Student: The target is an FrmR-family DNA-binding transcriptional regulator from Actinomycetes: MTEQPTTTDHADEHTTGHGYISAKDDYLKRLRRIEGQARGLQRMVEDEKYCIDILTQVSAMTKALQAVALGLLEDHISHCVVDAAVAGGTEADAKIKEATDAIARLVRS

The starting design is an 84-residue minibinder: QEDAKESKKKRRKLKKKEIKLVDALLNAPDVGAGDEDGLDADVELLEKIAAVIGLTDDEKIRKKLFKKYVKVLMKTIRKLQAAQ

Co-folded model of the target and the binder:
Amino acid sequence: MTEQPTTTDHADEHTTGHGYISAKDDYLKRLRRIEGQARGLQRMVEDEKYCIDILTQVSAMTKALQAVALGLLEDHISHCVVDAAVAGGTEADAKIKEATDAIARLVRS
Amino acid sequence: QEDAKESKKKRRKLKKKEIKLVDALLNAPDVGAGDEDGLDADVELLEKIAAVIGLTDDEKIRKKLFKKYVKVLMKTIRKLQAAQ
Repeated sequence: MTEQPTTTDHADEHTTGHGYISAKDDYLKRLRRIEGQARGLQRMVEDEKYCIDILTQVSAMTKALQAVALGLLEDHISHCVVDAAVAGGTEADAKIKEATDAIARLVRS
Repeated sequence: QEDAKESKKKRRKLKKKEIKLVDALLNAPDVGAGDEDGLDADVELLEKIAAVIGLTDDEKIRKKLFKKYVKVLMKTIRKLQAAQ
């Protein structure tokens, strides 16, 4: 059993061209924490904990997932817009409009 | 939506008024103050920058506006995250 895998992969500076790669490790760490929250929630249900306490835990988990979703959106929009600017032309304009419309929907919903 | 035909027209040289707008956009704060009211103003700034990016044929202006656009966009997203 090699037992080496996950901790050493991220020391190799694989961020040279794309910031989302280093952010990937942060997202995975946050998602693993959320996975633990889900297991804790399973135990609360099995132990027949008071439902309001269960709902509080659900709310905490929901907020954690929302934070991951917004971070992913930020990375996607930023990279999509940067890549489009390098490419130039009407593709760049379309990507910028797409990002602008997406954030407008989030703010104005 | 079908106005996309007319928006397919090539970019053009900016008029004097539009060059003054570029200066205003570049000097605007990256994000507005406040919580929810400031977010709508941030989106309006993004919309104005994007419109001029799509209008101008001056690549130097496009580059400056693009850098500003990315800064405003990222700060707007972070502000939205903090409001959650």

Where do they meet?

Tutor: The binder's second and third helices lie against a mostly helical site. Its nonpolar surface includes target Leu70, Ile77, Val81, Ile96, Ile103 and Val107, while target Glu74, Asp93 and Arg108 offer salt bridges. All structures and outcomes here are computed, and none comes from a binding measurement.

Student: Binder Arg11, in a loop, forms a salt bridge with target Asp93 and rests on target Gly89, hydrogen-bonding to its backbone. What does Arg11 to Lys do?

Tutor: The modelled interface is about as good as before. Lysine keeps the salt bridge but loses Gly89, suggesting that contact matters little. The starting design remains the parent, the best so far, which is replaced only when a variant improves on it.

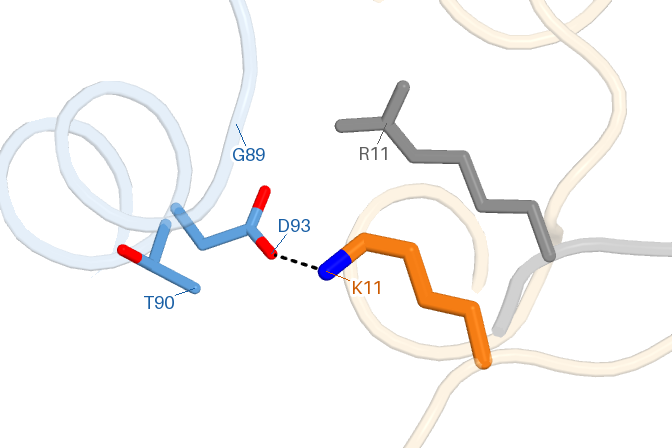
Arg11 to Lys near target Gly89, Thr90 and Asp93, with the old side chain gray, the new one orange and target residues blue. Throughout, dashed lines are the polar contacts of just the one model drawn; only those that persist from model to model count as bonds in the text.

Student: Binder Leu39 touches target Val107, binder Leu73 meets target Ile77 and Ile103, and binder Ile77 meets target Glu74. What about Leu39 to Met, Leu73 to Asp and Ile77 to Val together?

Tutor: They are predicted to destabilize the complex severely, and no reliable binding arrangement emerges. Burying aspartate's charge between isoleucines is a plausible cause, though the swaps aren't separated.

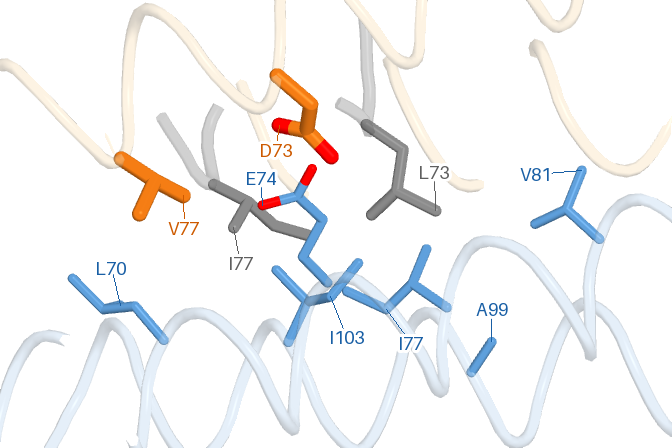
Ile77 to Val and Leu73 to Asp, with target Glu74, Ile77 and Ile103.

Student: And Gly32 to Tyr, at a binder loop position with no consistent target contact?

Tutor: Predicted stability is essentially unchanged. Tyrosine finds no lasting partner either, so its ring probably lies too far away to help.

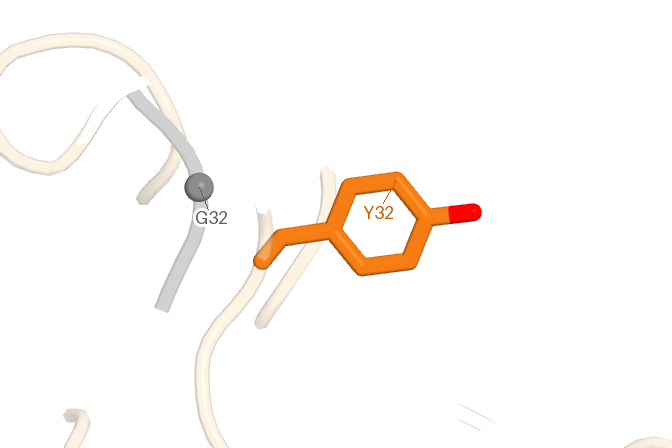
Gly32 to Tyr, with no target residue close enough to draw.

Student: Binder Leu80, in the third helix, leans on target Leu70. How does Leu80 to Phe fare?

Tutor: The modelled interface holds level. Phenylalanine meets target Leu106 and Val107 instead, apparently trading one nonpolar patch for another.

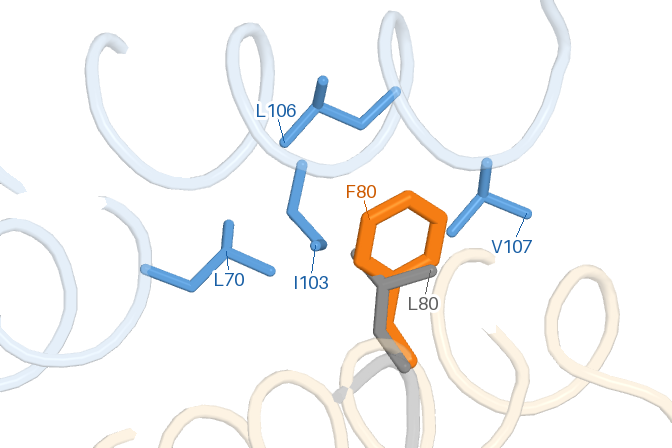
Leu80 to Phe among target Leu70, Ile103, Leu106 and Val107.

Student: Take Asp30 to Ser, Leu39 to Asp and Gly54 to Lys. Binder loop residue Asp30 has no regular partner; in the second helix, Leu39 touches target Val107 and Gly54 grazes target Asp93.

Tutor: Little changes in predicted stability. Asp39 still touches Val107, Lys54 lies against Asp93, and Ser30 stays unengaged, while binder Arg11 loses its salt bridge. The effects may be small or may cancel.

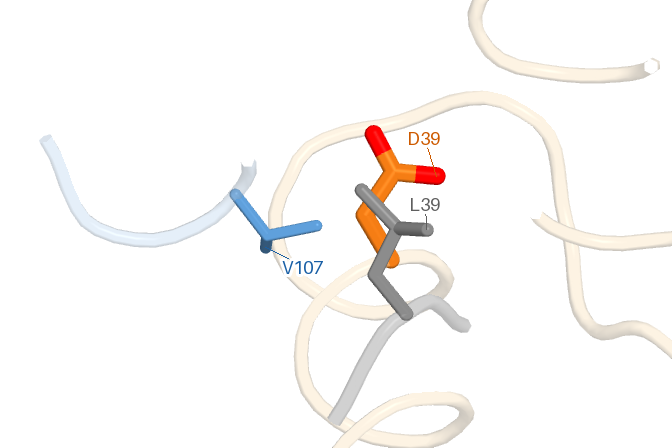
Leu39 to Asp beside target Val107.

Student: What about Arg11 to Thr, Leu39 to Ala and Tyr69 to Trp? Arg11 engages target Gly89 and Asp93, and Leu39 target Val107. Tyr69, in the binder's third helix, rests on target Ile96 and hydrogen-bonds to target Thr100 and to the backbone of both.

Tutor: The modelled interface improves, and all three swaps enter the parent. Trp69 covers target Val81, Ile96 and Ala99 while keeping a hydrogen bond to Thr100. Ala39 still reaches Val107, Thr11 has no stable contact, and binder Gln84 gains target Ala67. Tryptophan's broader ring is a likely contributor, but its share isn't isolated.

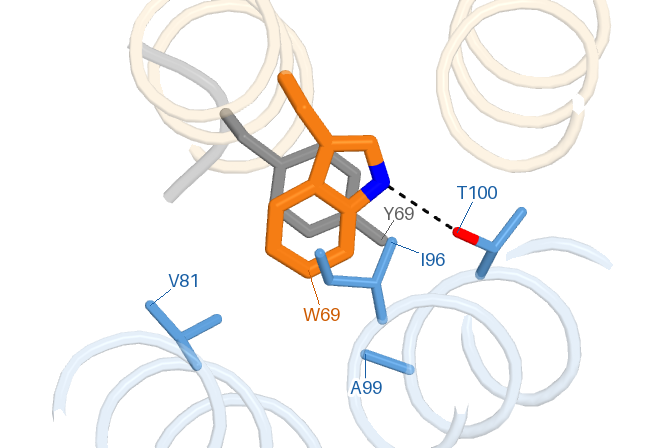
Tyr69 to Trp with target Val81, Ile96, Ala99 and Thr100.

Student: In this parent, Ala39 touches target Val107, Ile53 sits on target Ile96, and Gln81 contacts and hydrogen-bonds to target Glu74. What follows from Ala39 to Gly, Ile53 to Val and Gln81 to Met?

Tutor: That variant is predicted to destabilize the complex. Gly39 hardly reaches Val107, Val53 meets target Asp93 instead, and Met81 moves to target Gln66 and Leu70. Some contacts appear elsewhere, but others go, including binder Trp69's with target Val81. Shorter side chains and the missing hydrogen bond could both contribute.

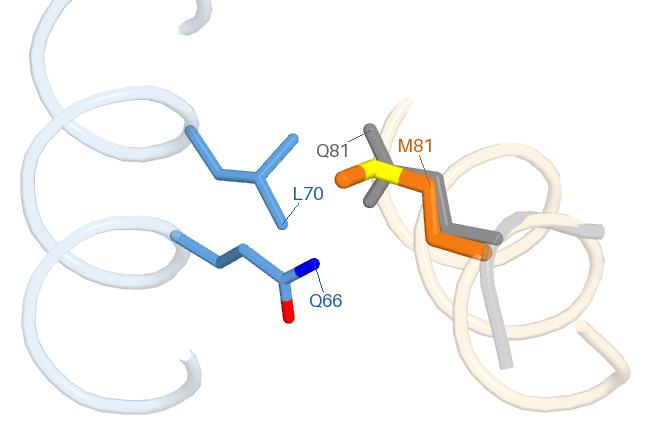
Gln81 to Met near target Gln66 and Leu70, with the parent laid onto the new pose.

Student: Binder Arg62 pairs with target Asp93 and hydrogen-bonds to the backbone of target Gly89. Binder Phe66 covers target Ala84, Ala85 and Ile96, and binder Gln84 touches target Ala67 and Leu70. How about Arg62 to Ser, Phe66 to Ile and Gln84 to Phe?

Tutor: The modelled interface deteriorates sharply, and the binder can't be placed with confidence. Removing a salt bridge and an aromatic ring from neighboring helical turns may undo an anchor, though no single swap can be blamed.

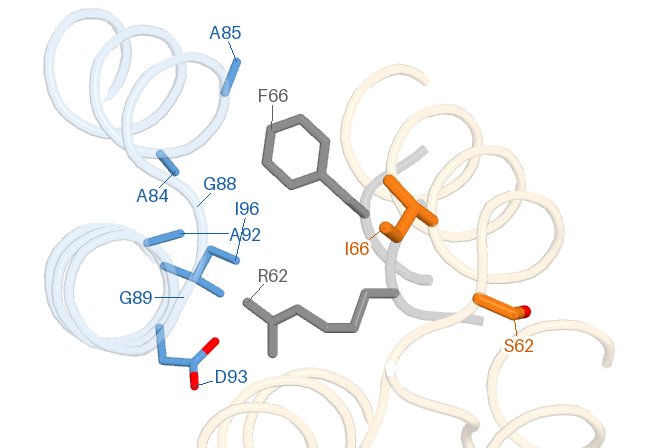
Phe66 to Ile and Arg62 to Ser, laid onto the parent's pose near target Ala85, Gly89, Asp93 and Ile96.

Student: Binder Thr11 has no lasting partner. What does Thr11 to Lys give?

Tutor: A complex predicted to be about as stable as the parent's. Lysine forms a salt bridge with target Asp93, but perhaps the cost of shedding water offsets the attraction. Threonine stays.

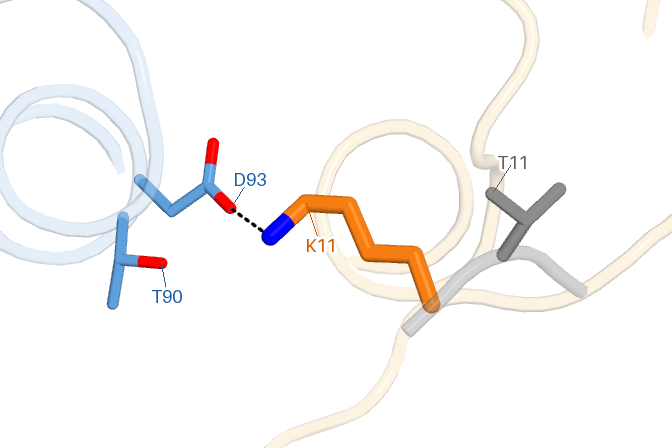
Thr11 to Lys near target Thr90 and Asp93, with the parent laid onto the new pose.

Student: And Arg78 to Lys? In this parent, that third-helix arginine makes no consistent target contact.

Tutor: The modelled interface neither improves nor deteriorates appreciably. Lysine keeps the charge and is likewise unengaged.

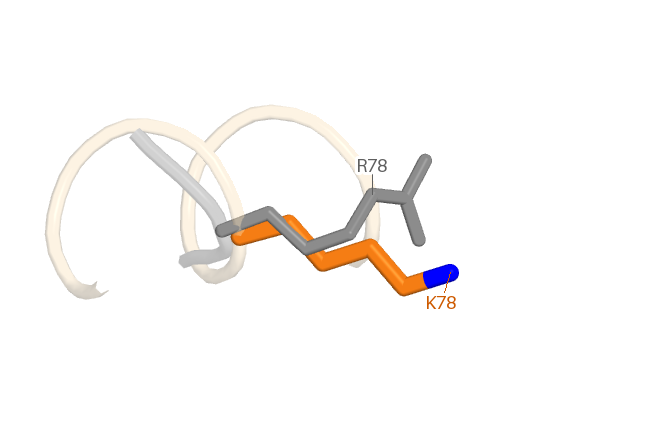
Arg78 to Lys, with no target residue near enough to show.

Student: Binder Leu80 now touches target Leu70, Ile103, Leu106 and Val107. What happens with Leu80 to Met?

Tutor: Predicted stability barely moves. Methionine keeps only Leu106 and Val107, and binder Gln84 loses target Ala67. As with phenylalanine, this position seems tolerant of different nonpolar shapes.

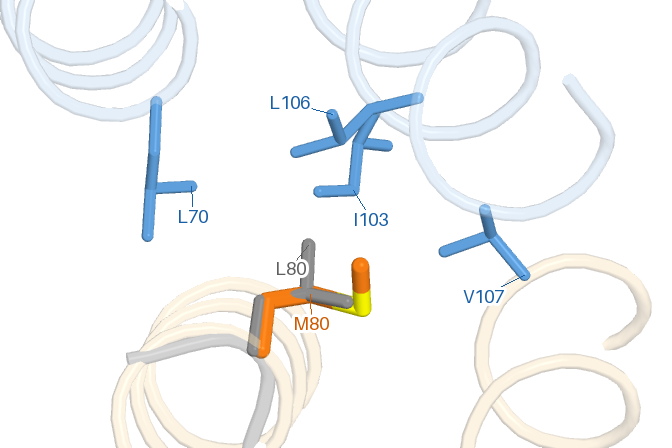
Leu80 to Met among target Leu70, Ile103, Leu106 and Val107.

Student: One turn back, binder Thr76 rests on target Ile103. What about Thr76 to Ile?

Tutor: It leaves the modelled interface on a par with the parent's. Isoleucine keeps that contact, and binder Leu46 and Ala50 now reach target Thr100. The contacts don't explain why this brings no benefit.

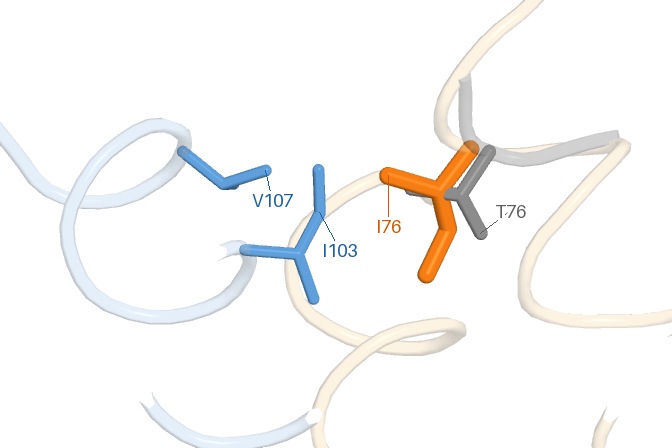
Thr76 to Ile beside target Ile103 and Val107.

Student: Binder Leu73 lies against target Ile77 and Ile103. How does Leu73 to Gln fare alone?

Tutor: This swap is predicted to destabilize the complex greatly, leaving no trustworthy placement. Glutamine is similar in size, so the likely trouble is its polar amide in a nonpolar setting. That supports the earlier suspicion about aspartate here.

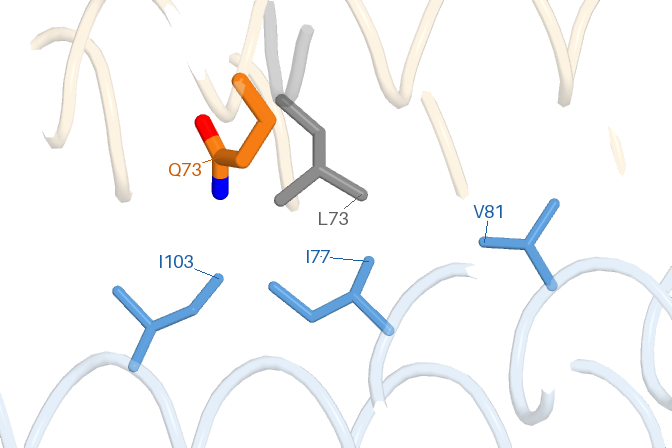
Leu73 to Gln with target Ile77, Val81 and Ile103.

Student: What about Gly54 to Lys by itself, where the glycine just brushes target Asp93?

Tutor: No real change in stability is predicted. Lysine lies against Asp93 without forming a salt bridge, so neighboring opposite charges need not pair.

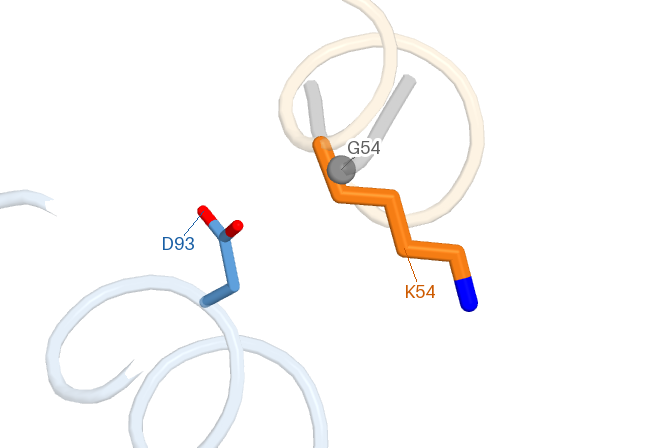
Gly54 to Lys beside target Asp93.

Student: Binder Glu44, in the second helix, grazes target Arg108. What does reversing its charge with Glu44 to Lys do?

Tutor: The modelled interface stays comparable. Lysine also only grazes Arg108, and binder Gln84 loses target Ala67. Position 44 is probably too peripheral for its charge to matter much.

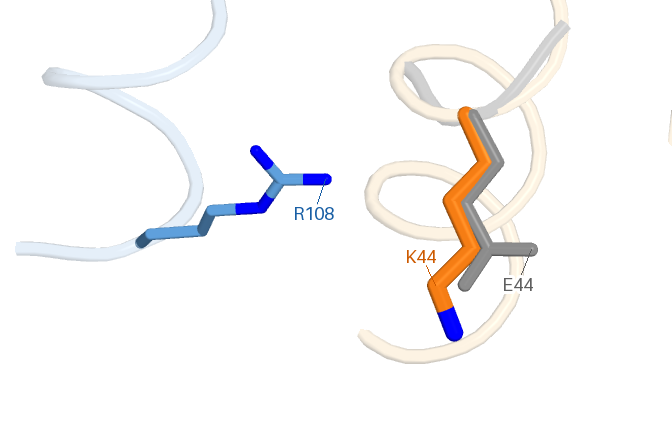
Glu44 to Lys beside target Arg108.

Student: Consider Ile53 to Glu, Leu73 to Phe and Leu80 to Tyr. Ile53 touches target Ile96; Leu73 touches target Ile77 and Ile103; Leu80 touches target Leu70, Ile103, Leu106 and Val107.

Tutor: Here the modelled interface deteriorates, and the binder shifts. Glu53 brings a negative charge near target Asp93, Phe73 adds target Ala99, and Tyr80 keeps only Leu106 and Val107. Binder Phe66 leaves target Ala84 and Ala85 and gains target Ile77, while binder Arg62 loses its backbone hydrogen bond. Charge repulsion, bulkier rings or both may be responsible.

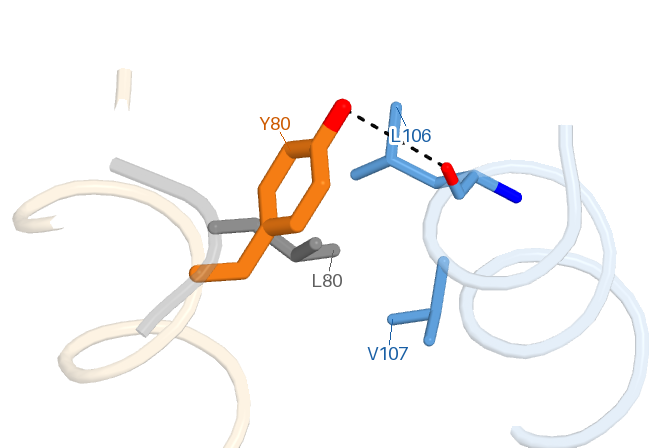
Leu80 to Tyr near target Leu106 and Val107, with the parent laid onto the new pose.

Student: Binder Val70, in the third helix, scarcely reaches target Val81. What comes of Val70 to Tyr?

Tutor: It is predicted to stabilize the complex and is carried into the parent. Tyr70 lies on target Ile77 and Val82, probably covering surface that valine couldn't reach. Binder Met74 gains target Glu74, and binder Ile77 gains target Leu73, although some contacts go, including binder Arg62's hydrogen bond to target Gly89.

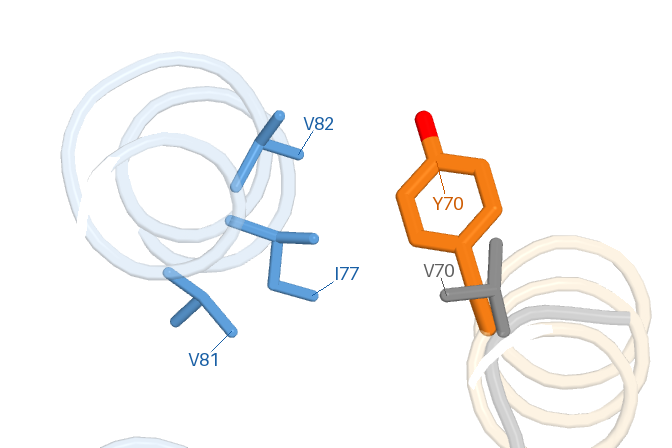
Val70 to Tyr with target Ile77, Val81 and Val82.

Student: Binder Leu73 still touches target Ile77 and Ile103. What about Leu73 to Ile?

Tutor: With isoleucine the modelled interface improves, making this the new parent. Ile73 keeps both contacts and adds target Ala99, while binder Trp69 gains target Ile77. Phenylalanine also reached Ala99 in a variant that fared poorly, so the benefit may lie in how isoleucine's branched shape fits.

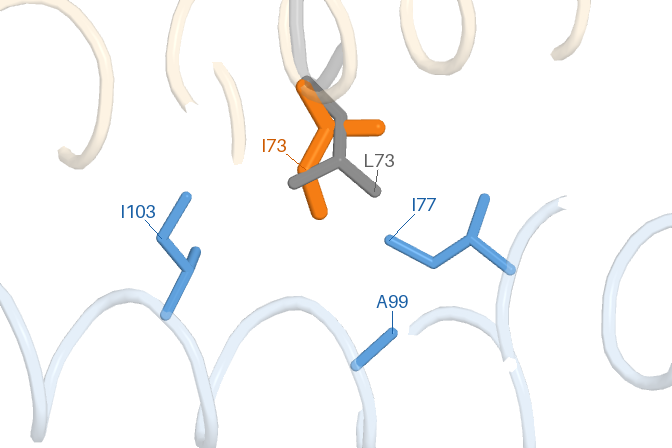
Leu73 to Ile with target Ile77, Ala99 and Ile103.

Student: How about Leu55 to Lys, Trp69 to Phe and Met74 to Ile? Leu55 has no regular target contact. Trp69 touches target Ile77, Val81, Ile96 and Ala99 and hydrogen-bonds to target Thr100. Met74 touches target Glu74 and Ile77.

Tutor: Together they are predicted to destabilize the complex heavily. Phe69 touches Ile96, Ala99 and Thr100 but loses the hydrogen bond, along with target Ile77 and Val81. Ile74 keeps only Glu74, Lys55 stays unengaged, and binder Ile53 loses target Ile96. The smaller ring, lacking a hydrogen-bond donor, is a reasonable suspect, but the other swaps may share the blame.

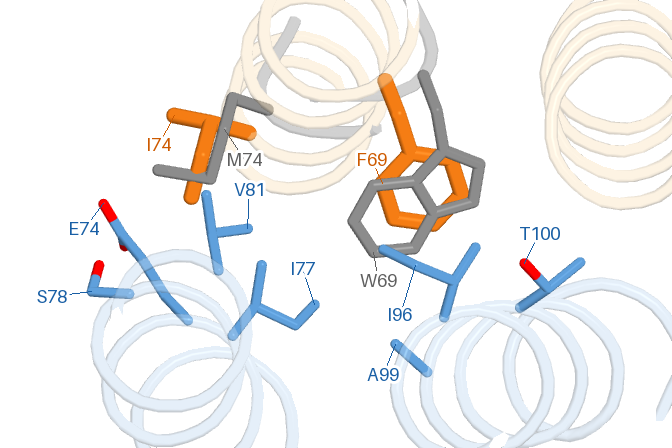
Trp69 to Phe and Met74 to Ile, with target Glu74, Ile77, Val81, Ile96, Ala99 and Thr100.

Student: Which design comes out best overall?

Tutor: The one carrying Arg11 to Thr, Leu39 to Ala, Tyr69 to Trp, Val70 to Tyr and Leu73 to Ile. Its modelled interface improves greatly on the start and is predicted with confidence. Its sequence is: QEDAKESKKKTRKLKKKEIKLVDALLNAPDVGAGDEDGADADVELLEKIAAVIGLTDDEKIRKKLFKKWYKVIMKTIRKLQAAQ

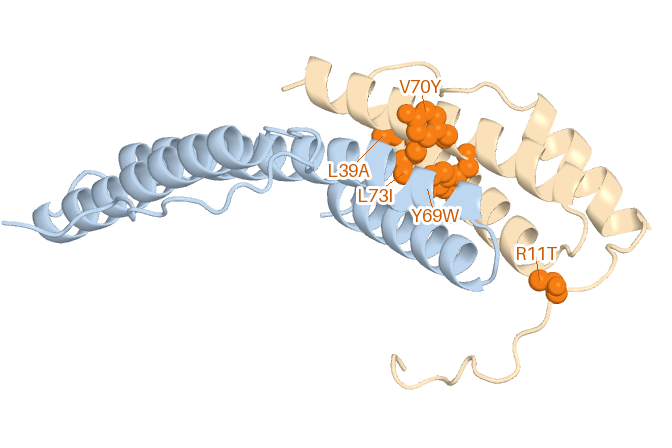
The final complex, with the target pale blue, the binder pale orange and side chains that differ from the start as orange spheres.

Student: So what does this target want from a binder?

Tutor: The predictions favor a helix that closely covers the nonpolar surface of target Ile77, Val81, Val82, Ile96, Ala99 and Ile103. Single swaps support tyrosine at binder position 70 and isoleucine at 73. Combined swaps point to tryptophan at 69, a broad ring that also hydrogen-bonds to target Thr100.

Around that core, the best design keeps nonpolar Val43, Ile53 and Phe66. Its Asp40 and Glu47 pair with target Arg108, its Arg62 with target Asp93, and its Arg78 and Gln81 with target Glu74, though none is individually shown to be essential. Binder positions 11, 32, 44, 54, 76, 78 and 80 tolerate the single swaps tried, without predicted gain.

Above all, the predictions argue against a polar or charged side chain at binder position 73. Less certainly, they disfavor shrinking the ring at 69, replacing Arg62 and Phe66 together, or placing a negative charge beside target Asp93.